User: How does a nanobody grip a surface made largely of β-strands, where serines and charged side chains mingle with a few hydrophobic ones, and covering any polar group means displacing its water? The target is a putative auto-transporter adhesin head GIN domain-containing protein from Weeksellaceae, possibly just one domain of it.

Target: MDLNSKSPVSNYLDRVEASNNTVTQNRKVSSFEGIDVSHAINVTVSDGNYNGEITVEAPDNIMDRIITEVKNGVLVVKMKGTVNLKNTSIKVNFPHKKLRSFSISGASNVTVIPTQKVEKLAVDLSGASNLKLDAVSNSISVDNSGASSMKISGNVQNLTISVSGASSFVGKDLKAANVTVDCSGASSTTVWAINSLVADSSGASSVRYLDESGLQTKVSTSGMSSVKRINK

Starting nanobody: QLQLVESGGGLVQPGGSLRLSCEASGFTSIFRSMGWYRQAPGKQRELVAYIDVFGGTDYADSVKGRFTISRDNAKNTVYLQMNSLRPEDTAIYYCAKFRPGLYIGRVDYWGKGTPVTVSS

Predicted starting complex, target first:
Amino acid sequence: MDLNSKSPVSNYLDRVEASNNTVTQNRKVSSFEGIDVSHAINVTVSDGNYNGEITVEAPDNIMDRIITEVKNGVLVVKMKGTVNLKNTSIKVNFPHKKLRSFSISGASNVTVIPTQKVEKLAVDLSGASNLKLDAVSNSISVDNSGASSMKISGNVQNLTISVSGASSFVGKDLKAANVTVDCSGASSTTVWAINSLVADSSGASSVRYLDESGLQTKVSTSGMSSVKRINK
Amino acid sequence: QLQLVESGGGLVQPGGSLRLSCEASGFTSIFRSMGWYRQAPGKQRELVAYIDVFGGTDYADSVKGRFTISRDNAKNTVYLQMNSLRPEDTAIYYCAKFRPGLYIGRVDYWGKGTPVTVSS
Repeated sequence: MDLNSKSPVSNYLDRVEASNNTVTQNRKVSSFEGIDVSHAINVTVSDGNYNGEITVEAPDNIMDRIITEVKNGVLVVKMKGTVNLKNTSIKVNFPHKKLRSFSISGASNVTVIPTQKVEKLAVDLSGASNLKLDAVSNSISVDNSGASSMKISGNVQNLTISVSGASSFVGKDLKAANVTVDCSGASSTTVWAINSLVADSSGASSVRYLDESGLQTKVSTSGMSSVKRINK
Repeated sequence: QLQLVESGGGLVQPGGSLRLSCEASGFTSIFRSMGWYRQAPGKQRELVAYIDVFGGTDYADSVKGRFTISRDNAKNTVYLQMNSLRPEDTAIYYCAKFRPGLYIGRVDYWGKGTPVTVSS
């Protein structure tokens, strides 16, 4: 009989359980042009210019563990310690129309409601995270890894995508003049390319593309991968 | 898995030049924000050069005008061209990948380092 290895103290020290009492806190936070979200936090970017304030919604006993601070022009959204959320969630909301950088990890979900109109946009998803975003930009760079999922819509001149692990990029509604895609692992990518597509697919990955008349392509495949034209 | 492998270090006289290379394996043709750090004996590791995903660069004041960071996406390689080397540039040089795309943030991956000795 294993009676001595069941000490509750070790389990107790590792975890805090979220209460069922959800509260809302408004925080004054300096300006930022990017976000870095982790630890299973749900962010909604609402319509409007940033106004110096963000809203945090969380269980009352967890609220003080939620960090929202700006470093080097990036809003860092994360959680201290280990928390069992059970059936509760952590939500962060603020207006913003000019975000240029997204780093999203853990099991975090980010929904950006207004179109982001910026010259350059960099997006880095990892873990089991999700992002939905509309953008108009001259350049977009995407790094999508782990088991993460990304959907981007809008217009871009130059689109550069790295998709790996078991992750998914969906860009069938993103009109892109010049596209470069590197897809590996067991990942999938869908893009809409107008002028040029350079695609490299390896492992067990899949690249699907929508095109226009006159698209120039350079395609490389290896392993059990594919690069295929599809119809819209 | 991403791995960073530096090369090109060695012994050089003051006023000389070296070009360090950092080859990224497991990367696509797209680079994240990358940097070069150095660590002299008995000192803390310091950032000397930074390049963002779109090619924007920045440098420590101590190396401005002498060092140039660049990259070659086709080779998945980031370079540090070091000119007008001085004895105080003696250090182990490390390649680093940052998490945020446009901003200096936490380092996700470090290379193993390549030693540079500038000897009078």

Advisor: Nothing here is measured in a lab: both the structures and the effects of mutations are computed predictions. Each trial is compared with the incumbent, the best design so far, beginning with a nanobody that cannot be placed reliably on the target. Numbering runs sequentially along each chain and follows no antibody scheme.

User: Suppose someone swaps in V53→P in the binder's CDR2 and Y103→N in its CDR3. Is that an upgrade?

Advisor: Neither original residue has dependable contacts, and the pair is a predicted downgrade. The placement stays uncertain, so contacts cannot explain the loss or assign it to either mutation.

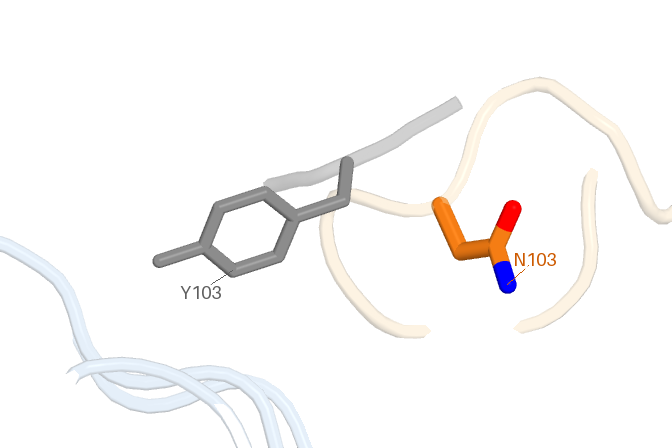
Y103→N, with the old binder laid onto the new pose, the old side chain gray and the new orange; target residues, blue in close-ups, are too distant to be drawn. In every panel, a dashed line is a polar contact in that particular model; the discussion ignores those that don't recur across predictions.

User: If the incumbent acquires Y103→H alone, which direction does binding move?

Advisor: Starting from that same poorly placed tyrosine, predicted binding moves downward. Histidine is smaller and more polar, but without a trustworthy pose the cause is unclear. The starting design stays.

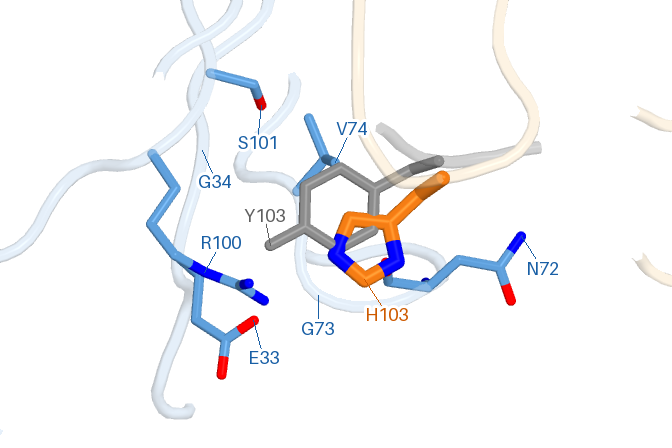
Y103→H, shown with target E33, V74, R100 and S101.

User: P100→L, at a CDR3 proline with no established contacts: good idea or bad idea?

Advisor: Good idea; predicted affinity rises sharply, and this becomes the incumbent. The nanobody now has a defined pose, with L100 against target strand residues V74, S101, F102 and S103. Leucine probably covers this patch better, and removing proline's backbone constraint may also help the loop settle.

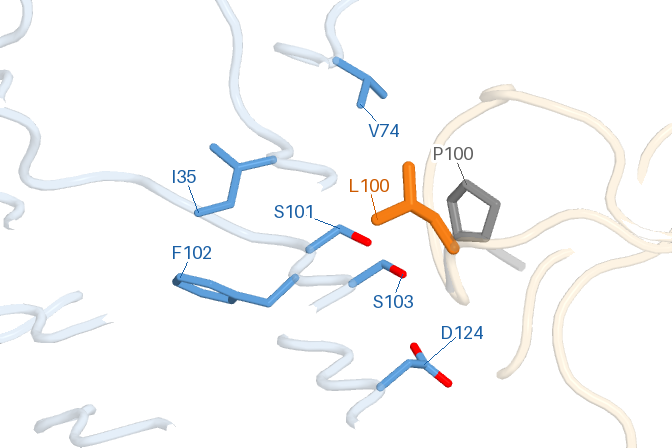
P100→L, shown with target V74, S101, F102 and S103.

User: Nearby, binder L102 rests against target R100, K120 and A122, and its backbone hydrogen-bonds to S101. Is L102→V predicted to be the better binder?

Advisor: No, it is predicted to be far worse. Valine only grazes target R100, S101 and A122. Binder F54 also loses its packing with target I140, R99 with S103, and L100 with S101. The shorter, β-branched side chain probably cannot fill the space, loosening the wider interface.

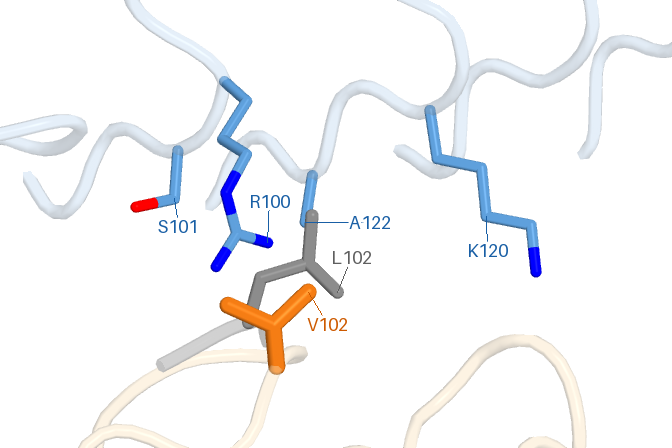
L102→V, shown with target R100, S101, K120 and A122.

User: CDR3's I104 makes a backbone hydrogen bond to target loop residue N72. Would I104→Q bind better or worse?

Advisor: Neither; predicted binding is about the same. Glutamine keeps that bond, which plausibly explains the tolerance, since the contact runs through the main chain. The incumbent retains isoleucine.

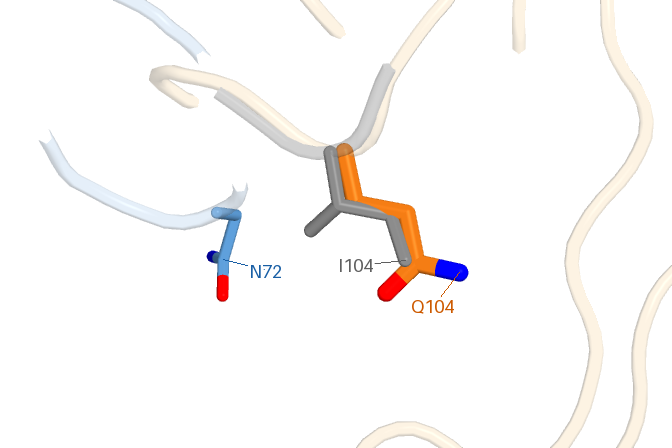
I104→Q, shown with target N72.

User: CDR1's S29 brushes target S162. Binder Y103 hydrogen-bonds to target E33 and lies against E33, V74, R100 and S101. Suppose S29→T and Y103→F go in together. An upgrade?

Advisor: No, a predicted downgrade. T29 has no lasting contact, and F103, lacking the hydroxyl, loses the E33 bond as well as the R100 contact. Binder R32 trades its links to target D124 and S141 for a salt bridge with D143, while binder R99 loses its packing against S103. Either mutation could be responsible.

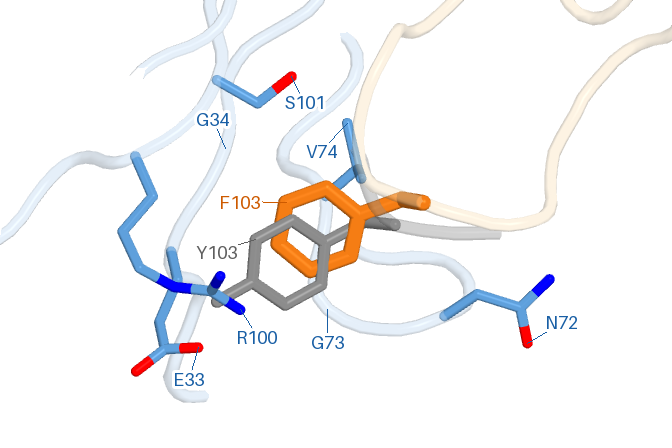
Y103→F, shown with target E33, V74, R100 and S101.

User: CDR2's F54 lies across target K120, L121, S139, I140 and S141. If the incumbent takes F54→Q, where does binding go?

Advisor: Steeply downward in the prediction, and the nanobody no longer has a reliable pose. The flat ring likely supplies a broad nonpolar cover for these strands that a flexible amide cannot replace.

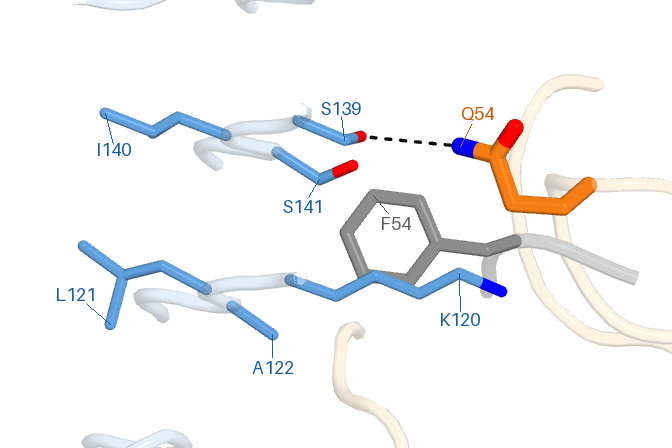
F54→Q, shown with target K120, L121, S139, I140 and S141.

User: CDR1's R32 forms a salt bridge with target D124, hydrogen-bonds to S141 and touches D143. Binder I104 holds N72 through its backbone. R32→D with I104→G: good idea or bad?

Advisor: Bad idea; modelled binding drops greatly, and the pose becomes uncertain. Aspartate may be repelled by the target's carboxylates, and glycine may slacken CDR3, but this trial cannot separate the effects.

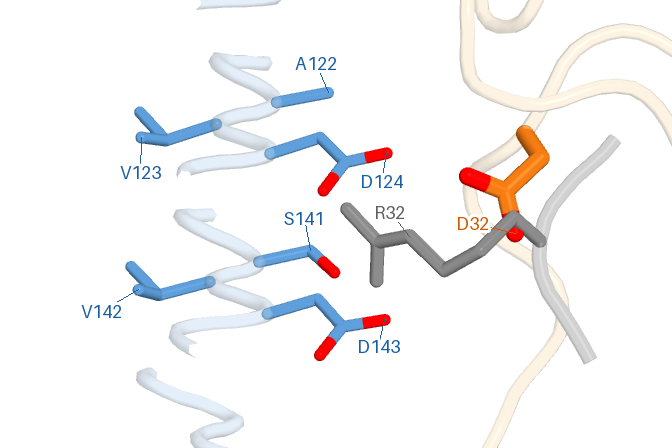
R32→D, shown with target D124, S141 and D143.

User: Back to binder L102, lodged against target R100, K120 and A122. Is L102→Q predicted to bind better?

Advisor: No, it is predicted to be much worse, with no dependable placement. Glutamine has length but is polar, whereas valine is nonpolar but short. Together they suggest a need for both reach and hydrophobicity, suited to alanine and the carbon stems of arginine and lysine.

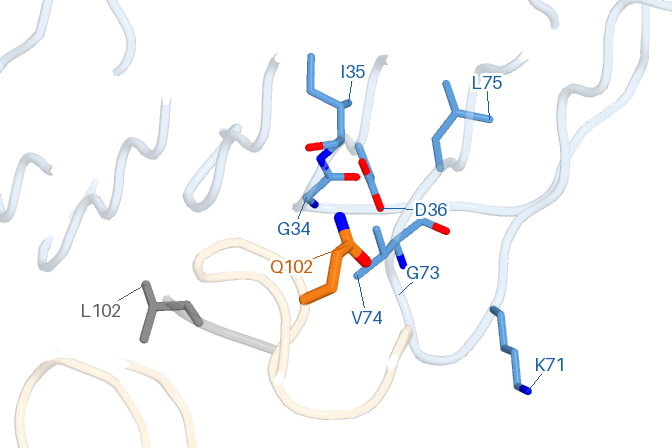
L102→Q, with the variant laid onto the earlier design's pose, shown with target G34, I35, D36 and V74.

User: Binder V53 sits against target S141. Would V53→Q bind better or worse than the incumbent?

Advisor: Far worse, by prediction, and its contacts can no longer be assigned. A compact nonpolar residue may fit snugly beside binder F54, where a longer, polar one is hard to accommodate.

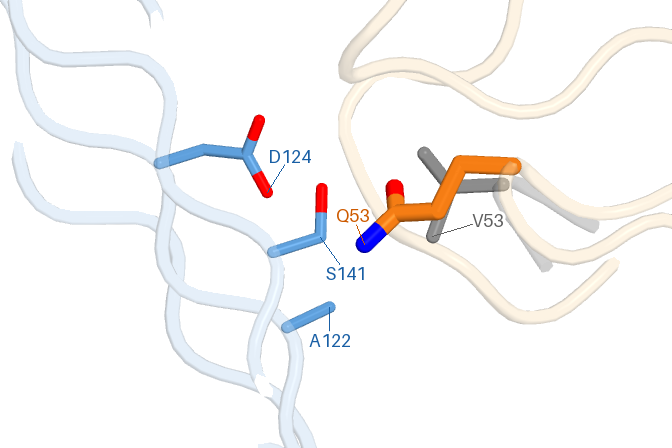
V53→Q, with the variant laid onto the earlier design's pose, shown with target A122, D124 and S141.

User: Suppose R32→E alone replaces the binder arginine that meets target D124, S141 and D143. Is that an upgrade?

Advisor: No, a large predicted downgrade that leaves the pose unresolved. Here the charge reversal is isolated, supporting the inference that an acidic side chain is unwelcome beside those aspartates.

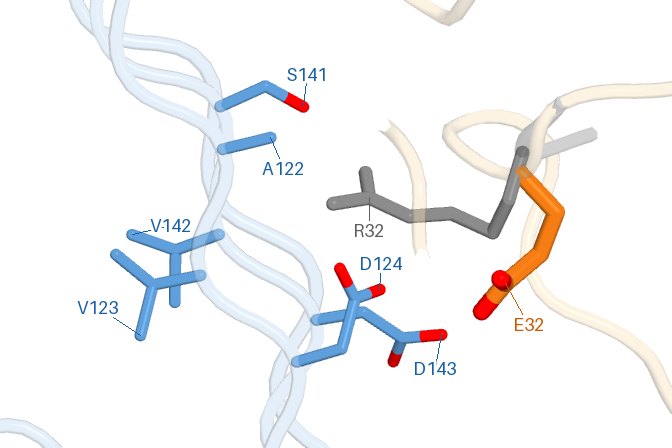
R32→E, with the variant laid onto the earlier design's pose, shown with target D124, S141 and D143.

User: In CDR3, I104 has its backbone bond to target N72, while G105 makes no consistent contact. With I104→G and G105→I, which way does binding move?

Advisor: Far downward, the predictions say. The pose shifts: G104 loses its hold, and I105 meets target N72 and V74. Binder R99 exchanges its packing for hydrogen bonds to target S103 and S126, but R32 loses its D124 salt bridge and F54 its I140 contact. Moving the glycine and the bulk may reshape the loop at the expense of contacts elsewhere.

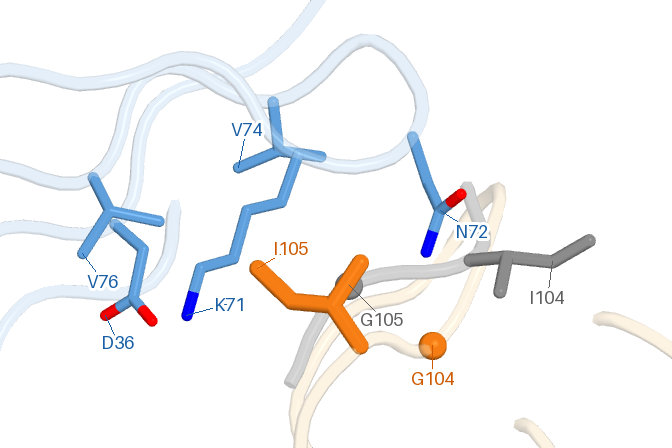
I104→G and G105→I, shown with target D36, K71, N72, V74 and V76.

User: CDR3's R99 leans on target S103. R99→L: good idea or bad idea?

Advisor: Good idea; computed affinity rises, and L99 joins L100 in the incumbent. Leucine only skims target D36, S103 and D124, so the contacts do not explain the gain. It may avoid the cost of partly burying a charge that has no salt bridge to the target.

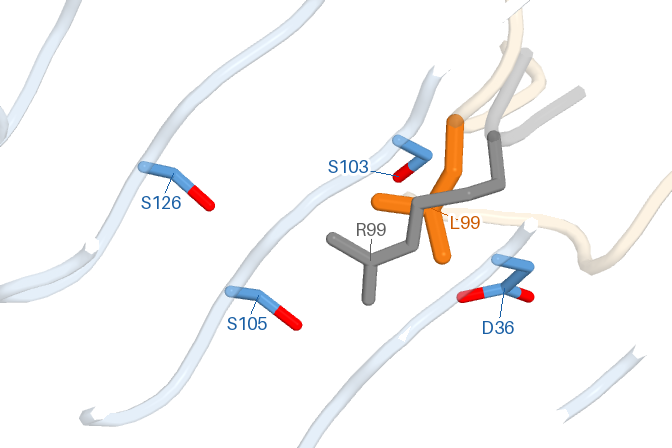
R99→L, shown with target D36, S103, S105 and S126.

User: Binder R32 now pairs with target D124, hydrogen-bonds to S141's side chain and backbone, and touches D143. Binder Y103 still bonds to E33 and contacts V74, R100 and S101. Is R32→K with Y103→L predicted to be the better binder?

Advisor: Yes, predicted better, and both mutations enter the incumbent. K32 forms a salt bridge with target D143 in place of arginine's bonds. L103 covers E33, V74, R100 and S101 without the hydrogen bond, and binder L102 gains contact with target L121. The pair seems to preserve charge pairing and packing with smaller side chains, though neither mutation can be credited alone.

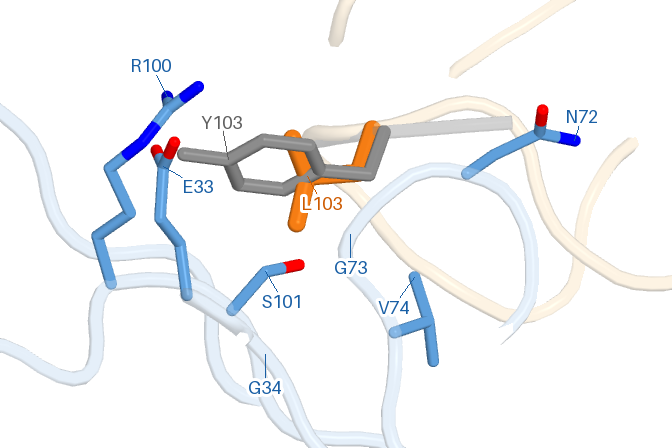
Y103→L, shown with target E33, V74, R100 and S101.

User: Binder V53 still rests on target S141. Would V53→N bind better or worse?

Advisor: Much worse in the prediction, with no credible pose, so valine stays. Asparagine is close to valine in size yet fares like glutamine, suggesting that polarity is more of a problem here than length.

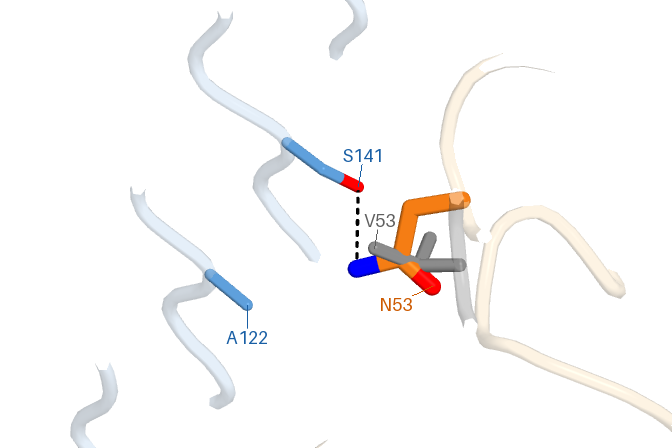
V53→N, shown with target A122 and S141.

User: Which design ranks highest overall?

Advisor: The one carrying R32→K, R99→L, P100→L and Y103→L. It is predicted to bind far better than the start, and its interface is modelled with confidence.

Its sequence: QLQLVESGGGLVQPGGSLRLSCEASGFTSIFKSMGWYRQAPGKQRELVAYIDVFGGTDYADSVKGRFTISRDNAKNTVYLQMNSLRPEDTAIYYCAKFLLGLLIGRVDYWGKGTPVTVSS

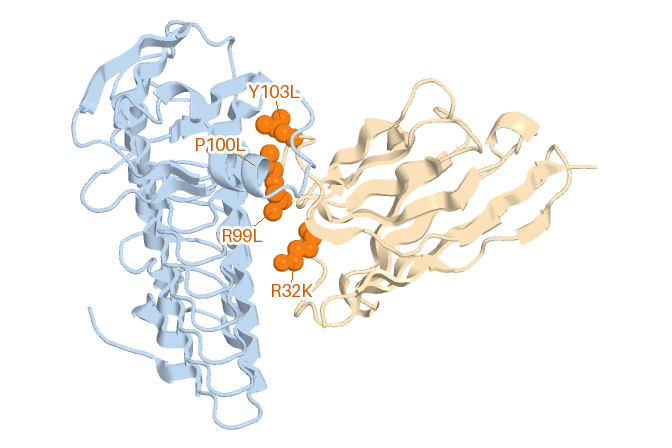
The whole final complex, with the target pale blue, the binder pale orange and the side chains that differ from the start as orange spheres.

User: So what does this target want from a binder?

Advisor: The predictions favor nonpolar side chains laid across its strands, with positive charges meeting its aspartates. In CDR3, L100 covers the patch around target V74 and F102, L102 reaches K120, L121 and A122, and L103 lies by E33 and V74. Leucine is also preferred to arginine at binder position 99. In CDR2, compact V53 and aromatic F54 cover the region around target S141.

Binder K32 and R106 pair with target D143 and D36, while the backbones of binder G101, L102 and I104 bond to target D124, S101 and N72. Position 104 accepts glutamine as well as isoleucine. In CDR1, T28 hydrogen-bonds to target S162 and F31 touches T160, although these, like G101 and R106, go untested.

The predictions argue against an acid at binder position 32, amides at 53, 54 or 102, shortening L102 to valine, and proline at 100. Glycine at 104 is also suspect, though it appears only alongside other mutations.